The target is UDP-4-amino-4,6-dideoxy-N-acetyl-beta-L-altrosamine N-acetyltransferase from Acinetobacter baumannii.

Target sequence: MLDQKNAQLRLLGHDDLEMVLQWRNHDDIRKWMDNSDIITLSDHFAWFERNKNRTDRLFYIFEYQQQPQGYISFVMIPNSTAYEWGFYIKPDAEKGMGQLLGNIALNHAFNKLGLEKGFGQVLSFN

Starting minibinder sequence: MLTFEEIVSAIIKQAEDSEAKDAEELAKELKKKAEELKKKDPSLKYELKEKGGYVKLNIDFKGYKFQLAFDSNGRFVMNPRIH

Structure prediction before any mutation:
């Protein structure tokens, strides 16, 4: 049985990139993206290098029992304090992982950021 | 009446708990859930499309917009614009 207490987030690191690329290029994920082309390993690493030290975007790995299960993206909307966010679950994940990921991502966005700063963040979608 | 978190969580739960055998059945279940949520909070607006074995659901709630896409197996991606 899946338990929310075993769900956690950690920042995307260099060692995650090949794994995330396999997820992102999988037909079940890629076909839903606005950019549905295969992403090359070179372009994926370049994307990470351009973004890893930016303060206006955050990328996470969702883990269950310390095992990677999904990817979460928060990118600040230009001239705003709101974030465009999204996520996907790896292609062969156990059913129920989406609910766990959704809950932890929403809690992170509204509760941790709001509590730390003493004000709410505005989240928006595409 | 509702929060954005409650809406997103309810929709994801409905999709993952579904025993629908194809996208058409899943679309009917998600539409029923969305209408249920809309009755609880009329500010919820949504558009649902079923096409080619997939269901796309666009939500507009109090300034928040998001798109979910599901296949008949319950796989989904939130926001097709992410990397």
């Amino acid at each position: 049985m899946l338990d929310q207490k075993n769900a956690q987030l950690r920042l995307l690191g260099h060692d995650d990139l090949e794994m995330v690329l396999q997820w992102r290029n999988h037909d079940d994920i890629r076909k839903w993206m606005d950019n549905s082309d295969i992403i090359t390993l070179s372009d994926h690493f370049a994307w990470f290098e351009r973004n890893k030290n930016r303060t206006d975007r955050l990328f996470y790995i969702f883990e269950y029992q310390q095992q990677p299960q999904g990817y979460i993206s928060f990118v600040m909307i230009p001239n705003s304090t709101a974030y465009e966010w999204g996520f996907y679950i790896k292609p062969d994940a156990e059913k129920g992982m989406g609910q766990l990921l959704g809950n932890i991502a929403l809690n992170h966005a509204f509760n941790k950021l709001g509590l730390e700063k003493g004000f709410g963040q505005v989240l928006s979608f595409n | 009446m509702l929060t954005f978190e409650e809406i997103v969580s309810a929709i994801i739960k409905q999709a993952e708990d579904s025993e629908a055998k194809d996208a058409e059945e899943l679309a009917k279940e998600l539409k029923k859930k969305a209408e249920e949520l809309k009755k609880k909070d009329p500010s919820l607006k949504y558009e649902l499309k079923e096409k080619g074995g997939y269901v796309k659901l666009n939500i507009d709630f109090k300034g928040y917009k998001f798109q979910l896409a599901f296949d008949s197996n319950g796989r989904f991606v939130m926001n097709p614009r992410i990397h």

All structures and effects on binding described here are computed predictions, not measurements.

The first variant combines p.Phe66Met in the binder's third strand with p.Met78Ala in its fourth, and computed binding goes up sharply. Position 66 trades target Phe125 for Trp85 and Phe87, which Met78 previously touched, while the small Ala78 meets target Trp32. The binder shifts, losing hydrogen bonds from its Asn79 and Pro80 but gaining others from Tyr54 and Lys65. Less bulk may let it settle better, though neither substitution is tested alone. This becomes the parent sequence.

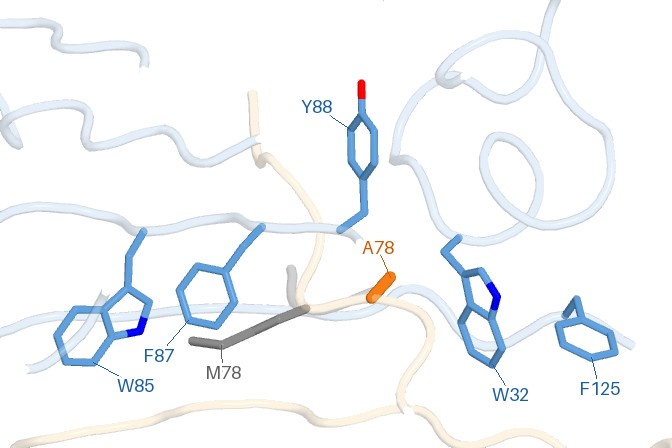
p.Met78Ala near target Trp32, Trp85 and Phe87, with the old side chain gray, the new one orange and target residues blue. Each close-up shows one of several predicted models, with close polar atoms joined by dashes; the discussion ignores those that don't recur across predictions.

With p.Ile12Val, p.Lys65Arg and p.Ile82Asn, computed binding goes down steeply. In the parent, Ile12 of the first helix rests against target Gly98 and Gln99, Lys65 of the third strand pairs its backbone with target Gly118 and Gly120, and loop residue Ile82 has no stable partner. The variant cannot be placed reliably, so the cause is unclear.

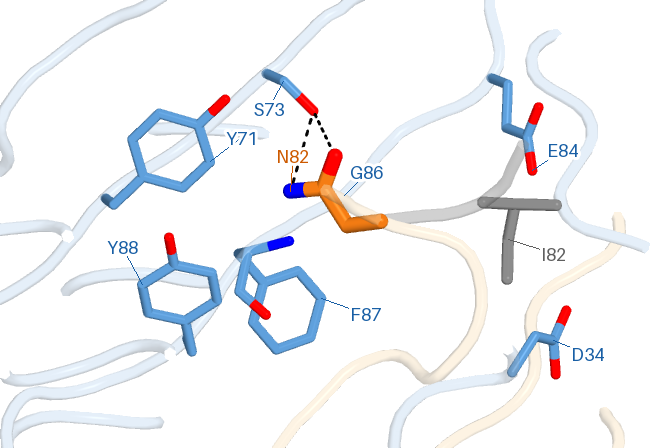
p.Ile82Asn, with target Tyr71, Gly86 and Tyr88.

Combining p.Ile12Leu, p.Gln67Val and p.Val77Ile sends computed binding far down. In the third strand, Val67 lacks the amide with which glutamine could hydrogen-bond to the backbone of target Val122. Leu12 exchanges target Gly98 for Gly102, and binder Ser9 loses its bond to target Asn103. Ile77 keeps valine's contacts in the fourth strand, making the other two substitutions likelier causes.

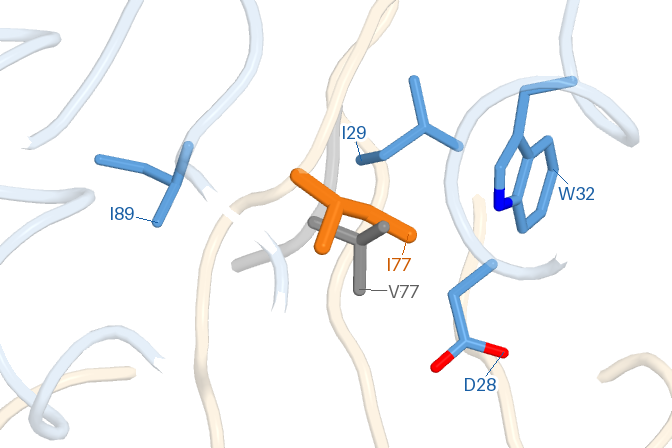
p.Val77Ile beside target Trp32 and Ile89.

The pair p.Gly52Val and p.Gln67Ala takes computed binding down markedly. Loop position 52 has no lasting target contact either way. Ala67 gives up target Val122 and bonds through its backbone to Ser124, while the binder shifts and its Phe4 leaves target Trp85. Gln67 may help hold the pose, although replacing a flexible glycine could also strain the loop.

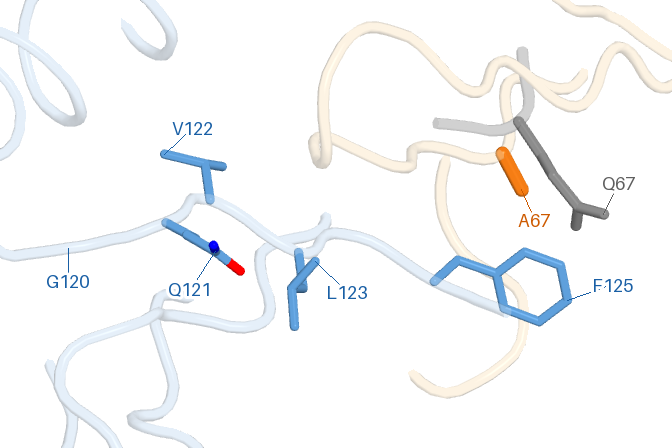
p.Gln67Ala alongside target Val122, Leu123 and Phe125.

When p.Ile12Val accompanies p.Ile82Val, computed binding drops a long way. Val82 finds target Met33, Tyr71, Gly86 and Tyr88, but the shorter Val12 loses target Gly98. In the altered pose, binder Phe4 and Lys65 both let go of target Trp85. The new contacts apparently fail to repay these losses.

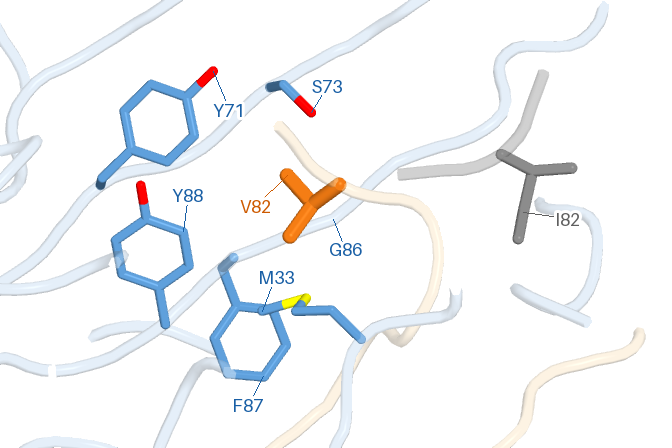
p.Ile82Val among target Met33, Tyr71 and Tyr88, with the old binder laid onto the new pose.

On its own, p.Ala78Asp drives computed binding sharply down. Ala78 lies against target Trp32, and the variant has no dependable predicted arrangement. Burying a carboxylate beside this aromatic ring probably costs too much, since the charge must shed its surrounding water.

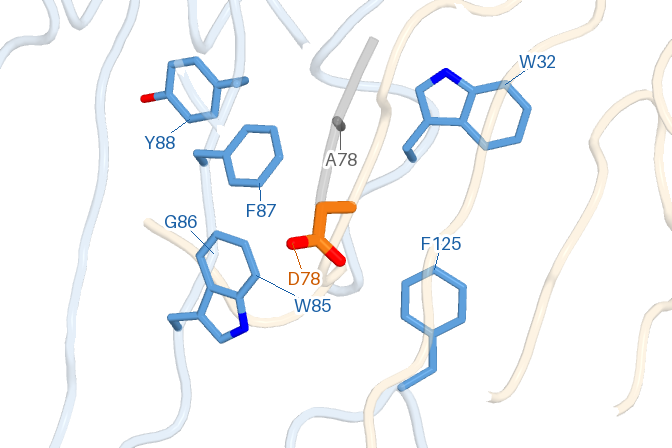
p.Ala78Asp near target Trp32, Phe87 and Tyr88.

A variant carrying p.Glu5Lys, p.Tyr64Phe and p.Arg81Ile moves computed binding up. Where loop residue Arg81 only grazed the target, Ile81 nestles among target Met33, Tyr71, Gly86 and Tyr88, a largely nonpolar setting, and pairs its backbone with Asp34. In the first helix, Lys5 keeps target Leu106, leaves Phe110 and hydrogen-bonds to Asn107. In the third strand, Phe64 gives up a hydrogen bond to target Glu116 but reaches Trp85. Their shares of the gain cannot be separated, and all three enter the parent sequence.

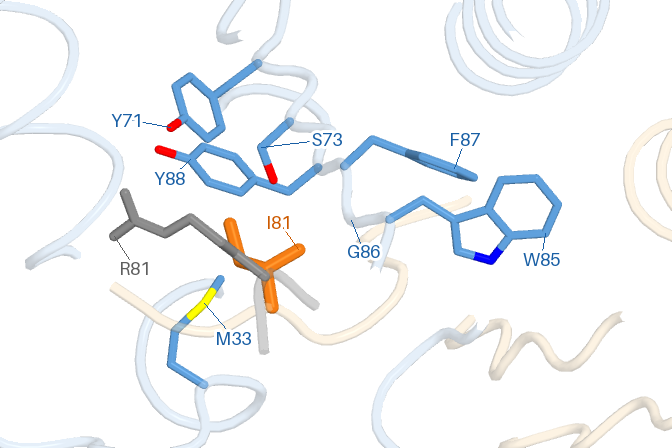
p.Arg81Ile among target Met33, Tyr71, Gly86 and Tyr88.

After p.Ile12Met, computed binding goes down heavily. Methionine still touches target Gly98 and Gln99, but binder Glu16 loses its hydrogen bond to the Gln99 backbone. The longer, more flexible side chain may seat the helix less precisely.

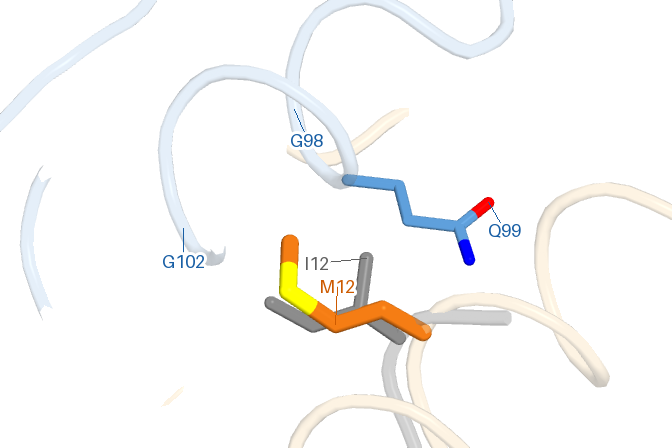
p.Ile12Met facing target Gly98, Gln99 and Gly102.

Together, p.Lys5Glu and p.Met66Thr bring computed binding far down. Glu5 lacks lysine's hydrogen bond to target Asn107. Thr66 hydrogen-bonds to target Trp85 but no longer reaches Phe87, and binder Lys65 loses its own bond to Trp85. A short polar side chain plausibly suits these aromatic rings less than methionine does, though the reversal at position 5 may contribute.

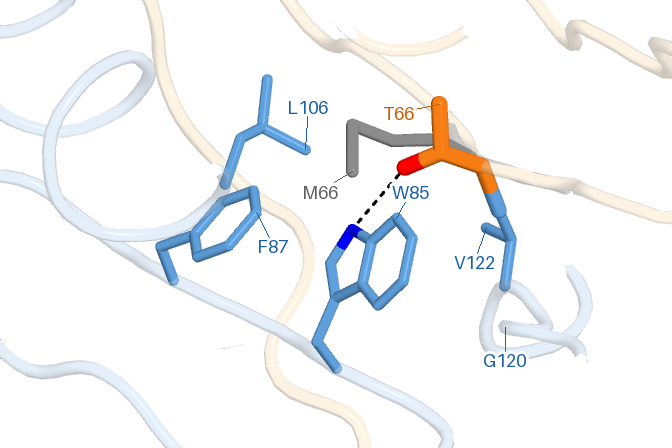
p.Met66Thr beside target Trp85 and Phe87.

With p.Lys56Leu in the second strand, computed binding goes up. Leucine stays against target Trp32 and gives up lysine's hydrogen bond to the backbone of target Leu123. Binder Gln67 now bonds to that backbone and also touches target Val122. The likely benefit is an uncharged neighbor for the tryptophan, with the polar bond supplied from elsewhere. Leu56 joins the parent sequence.

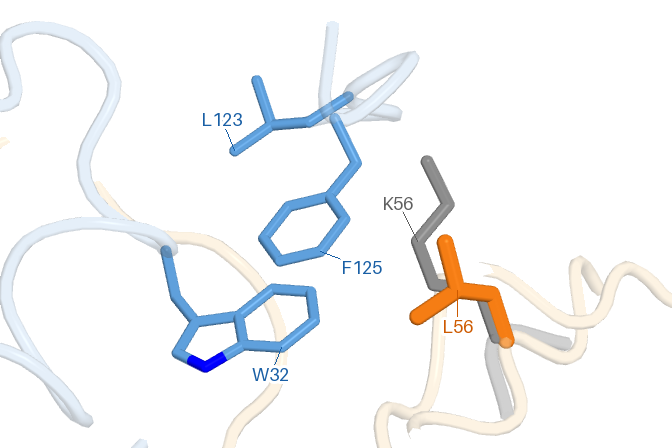
p.Lys56Leu near target Trp32, Leu123 and Phe125.

Taken alone, p.Ile82Val leaves computed binding about level. Valine retains target Gln121 but drops isoleucine's contacts with Asp34 and Glu84, suggesting that a hydrocarbon gains little from these acidic neighbors. The parent sequence keeps Ile82.

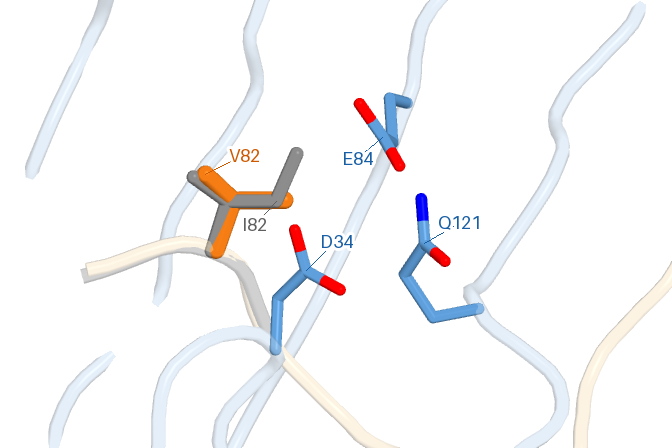
p.Ile82Val with target Asp34, Glu84 and Gln121.

The single substitution p.Ile12Leu pulls computed binding steeply down. Leucine touches target Gln99 but misses Gly98, and binder Val77 parts from target Trp32. Leucine and isoleucine are equal in size, so where the side chain branches seems to matter against this target helix.

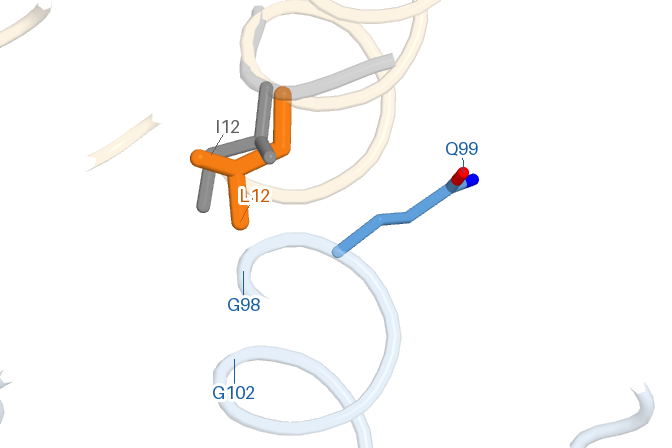
p.Ile12Leu opposite target Gly98, Gln99 and Gly102.

For p.Lys51Ser in the first strand, computed binding is essentially unchanged. Serine still meets target Phe125, without lysine's hydrogen bond to its backbone, and binder Asn79 stops leaning on target Phe87. Neither lost contact appears essential. Lys51 stays in the parent sequence.

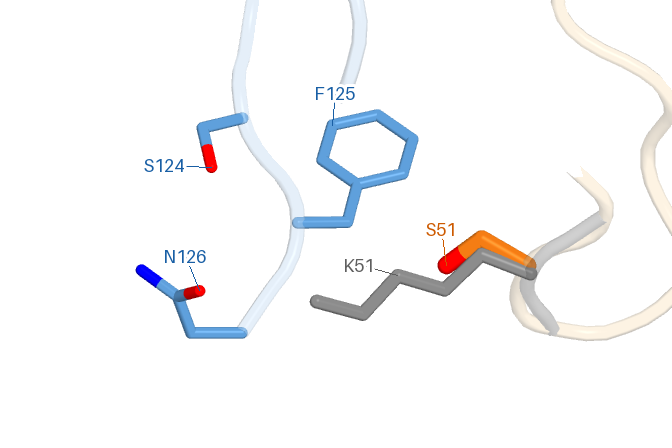
p.Lys51Ser near target Ser124, Phe125 and Asn126.

Introducing p.Ala15Ile into the first helix makes computed binding plunge. Alanine only brushes target Lys95, and the variant's placement is too uncertain for contacts to explain the result. The added bulk might disturb the binder's own packing.

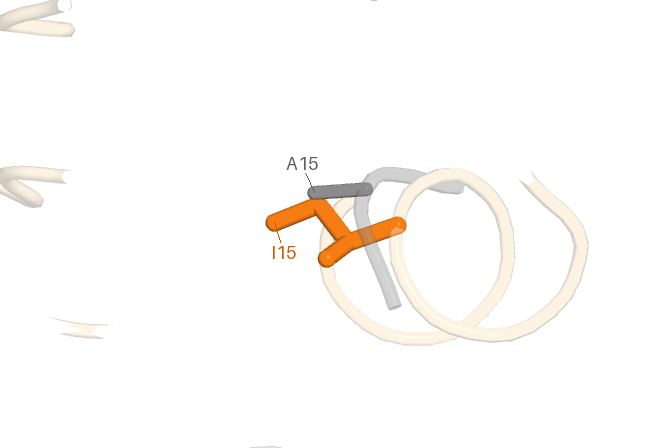
p.Ala15Ile, with the variant laid onto the parent's pose and no target residue close enough to draw.

With p.Glu16Asp, p.Val77Asn and p.Pro80Asp, computed binding goes down greatly. In the parent, Glu16 of the first helix hydrogen-bonds to the backbones of target Gly96, Gly98 and Gln99, while Val77 and loop residue Pro80 both touch target Trp32. No trustworthy complex emerges for the variant. Asp16 may be too short, or the new polar groups may suit the tryptophan poorly.

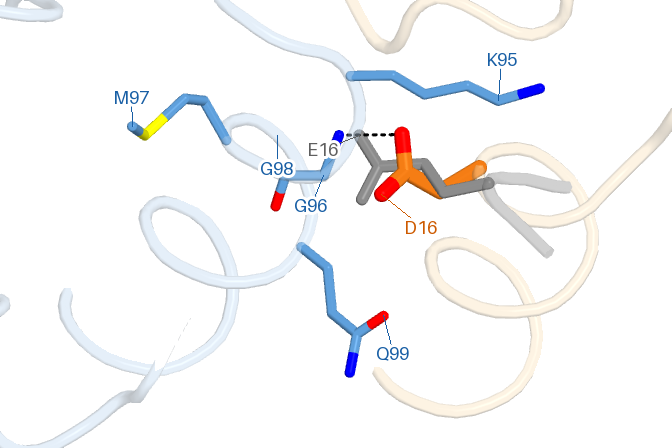
p.Glu16Asp beside target Gly96, Gly98 and Gln99.

Pairing p.Lys51Leu with p.Ala69Tyr lowers computed binding drastically. The parent's Lys51 contacts target Phe125, and its Ala69, in the third strand, sits against target Trp32. The variant's orientation is unresolved. Since position 51 tolerates serine, crowding by tyrosine is the likelier explanation, but leucine is not cleared.

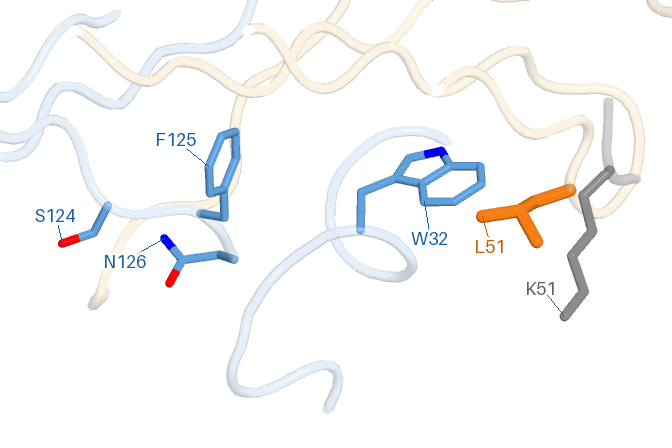
p.Lys51Leu with target Trp32, Ser124 and Phe125.

Following p.Tyr54Val in the second strand, computed binding goes sharply down. Tyrosine spans target Lys31, Trp32 and Phe125 and hydrogen-bonds to Lys31, whereas valine reaches only Trp32. Binder Lys5 and Ile12 also lose contacts, suggesting that the ring helps position the whole binder.

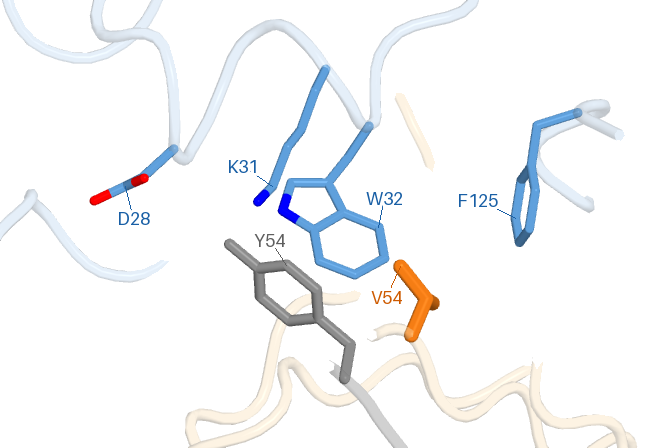
p.Tyr54Val among target Lys31, Trp32 and Phe125.

The best design overall carries p.Glu5Lys, p.Lys56Leu, p.Tyr64Phe, p.Phe66Met, p.Met78Ala and p.Arg81Ile, and its computed binding is far above that of the start.

Final sequence: MLTFKEIVSAIIKQAEDSEAKDAEELAKELKKKAEELKKKDPSLKYELKEKGGYVLLNIDFKGFKMQLAFDSNGRFVANPIIH

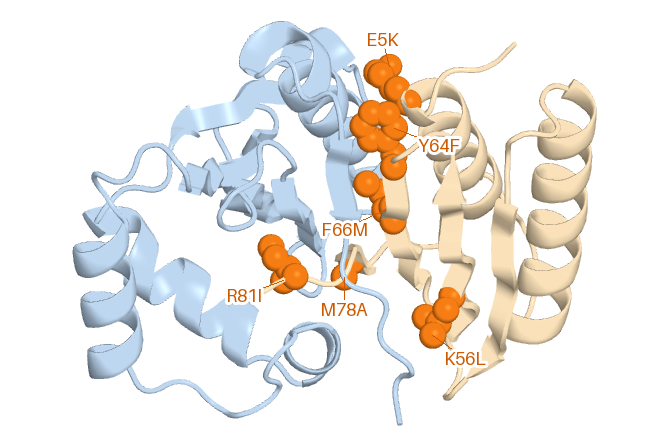
The whole final complex, with the target pale blue, the binder pale orange and the side chains that differ from the start as orange spheres.

The predictions favor a binder that surrounds target Trp32 with fitted, mostly nonpolar side chains: tyrosine at 54, leucine at 56, and small alanines at 69 and 78. They also favor Phe64 and Met66 against target Trp85, and a hydrophobic Ile81 among target Met33, Tyr71 and Tyr88, although each arrives with other substitutions. Binder positions 65, 77, 79 and 81 pair backbone to backbone with the target, and Gln67 adds a polar link. Along the first helix, the preferred arrangement has isoleucine at 12 against target Gly98 and Gln99, with Glu16 reaching the target backbone.

The predictions argue against leucine or methionine at binder position 12, a bulky isoleucine at 15, trimming Tyr54 to valine, and a negative charge at 78. Less directly, they disfavor threonine at 66, losing Gln67, and a large ring at 69. Positions 51 and 82 offer some freedom, accepting serine and valine respectively with little change in computed binding.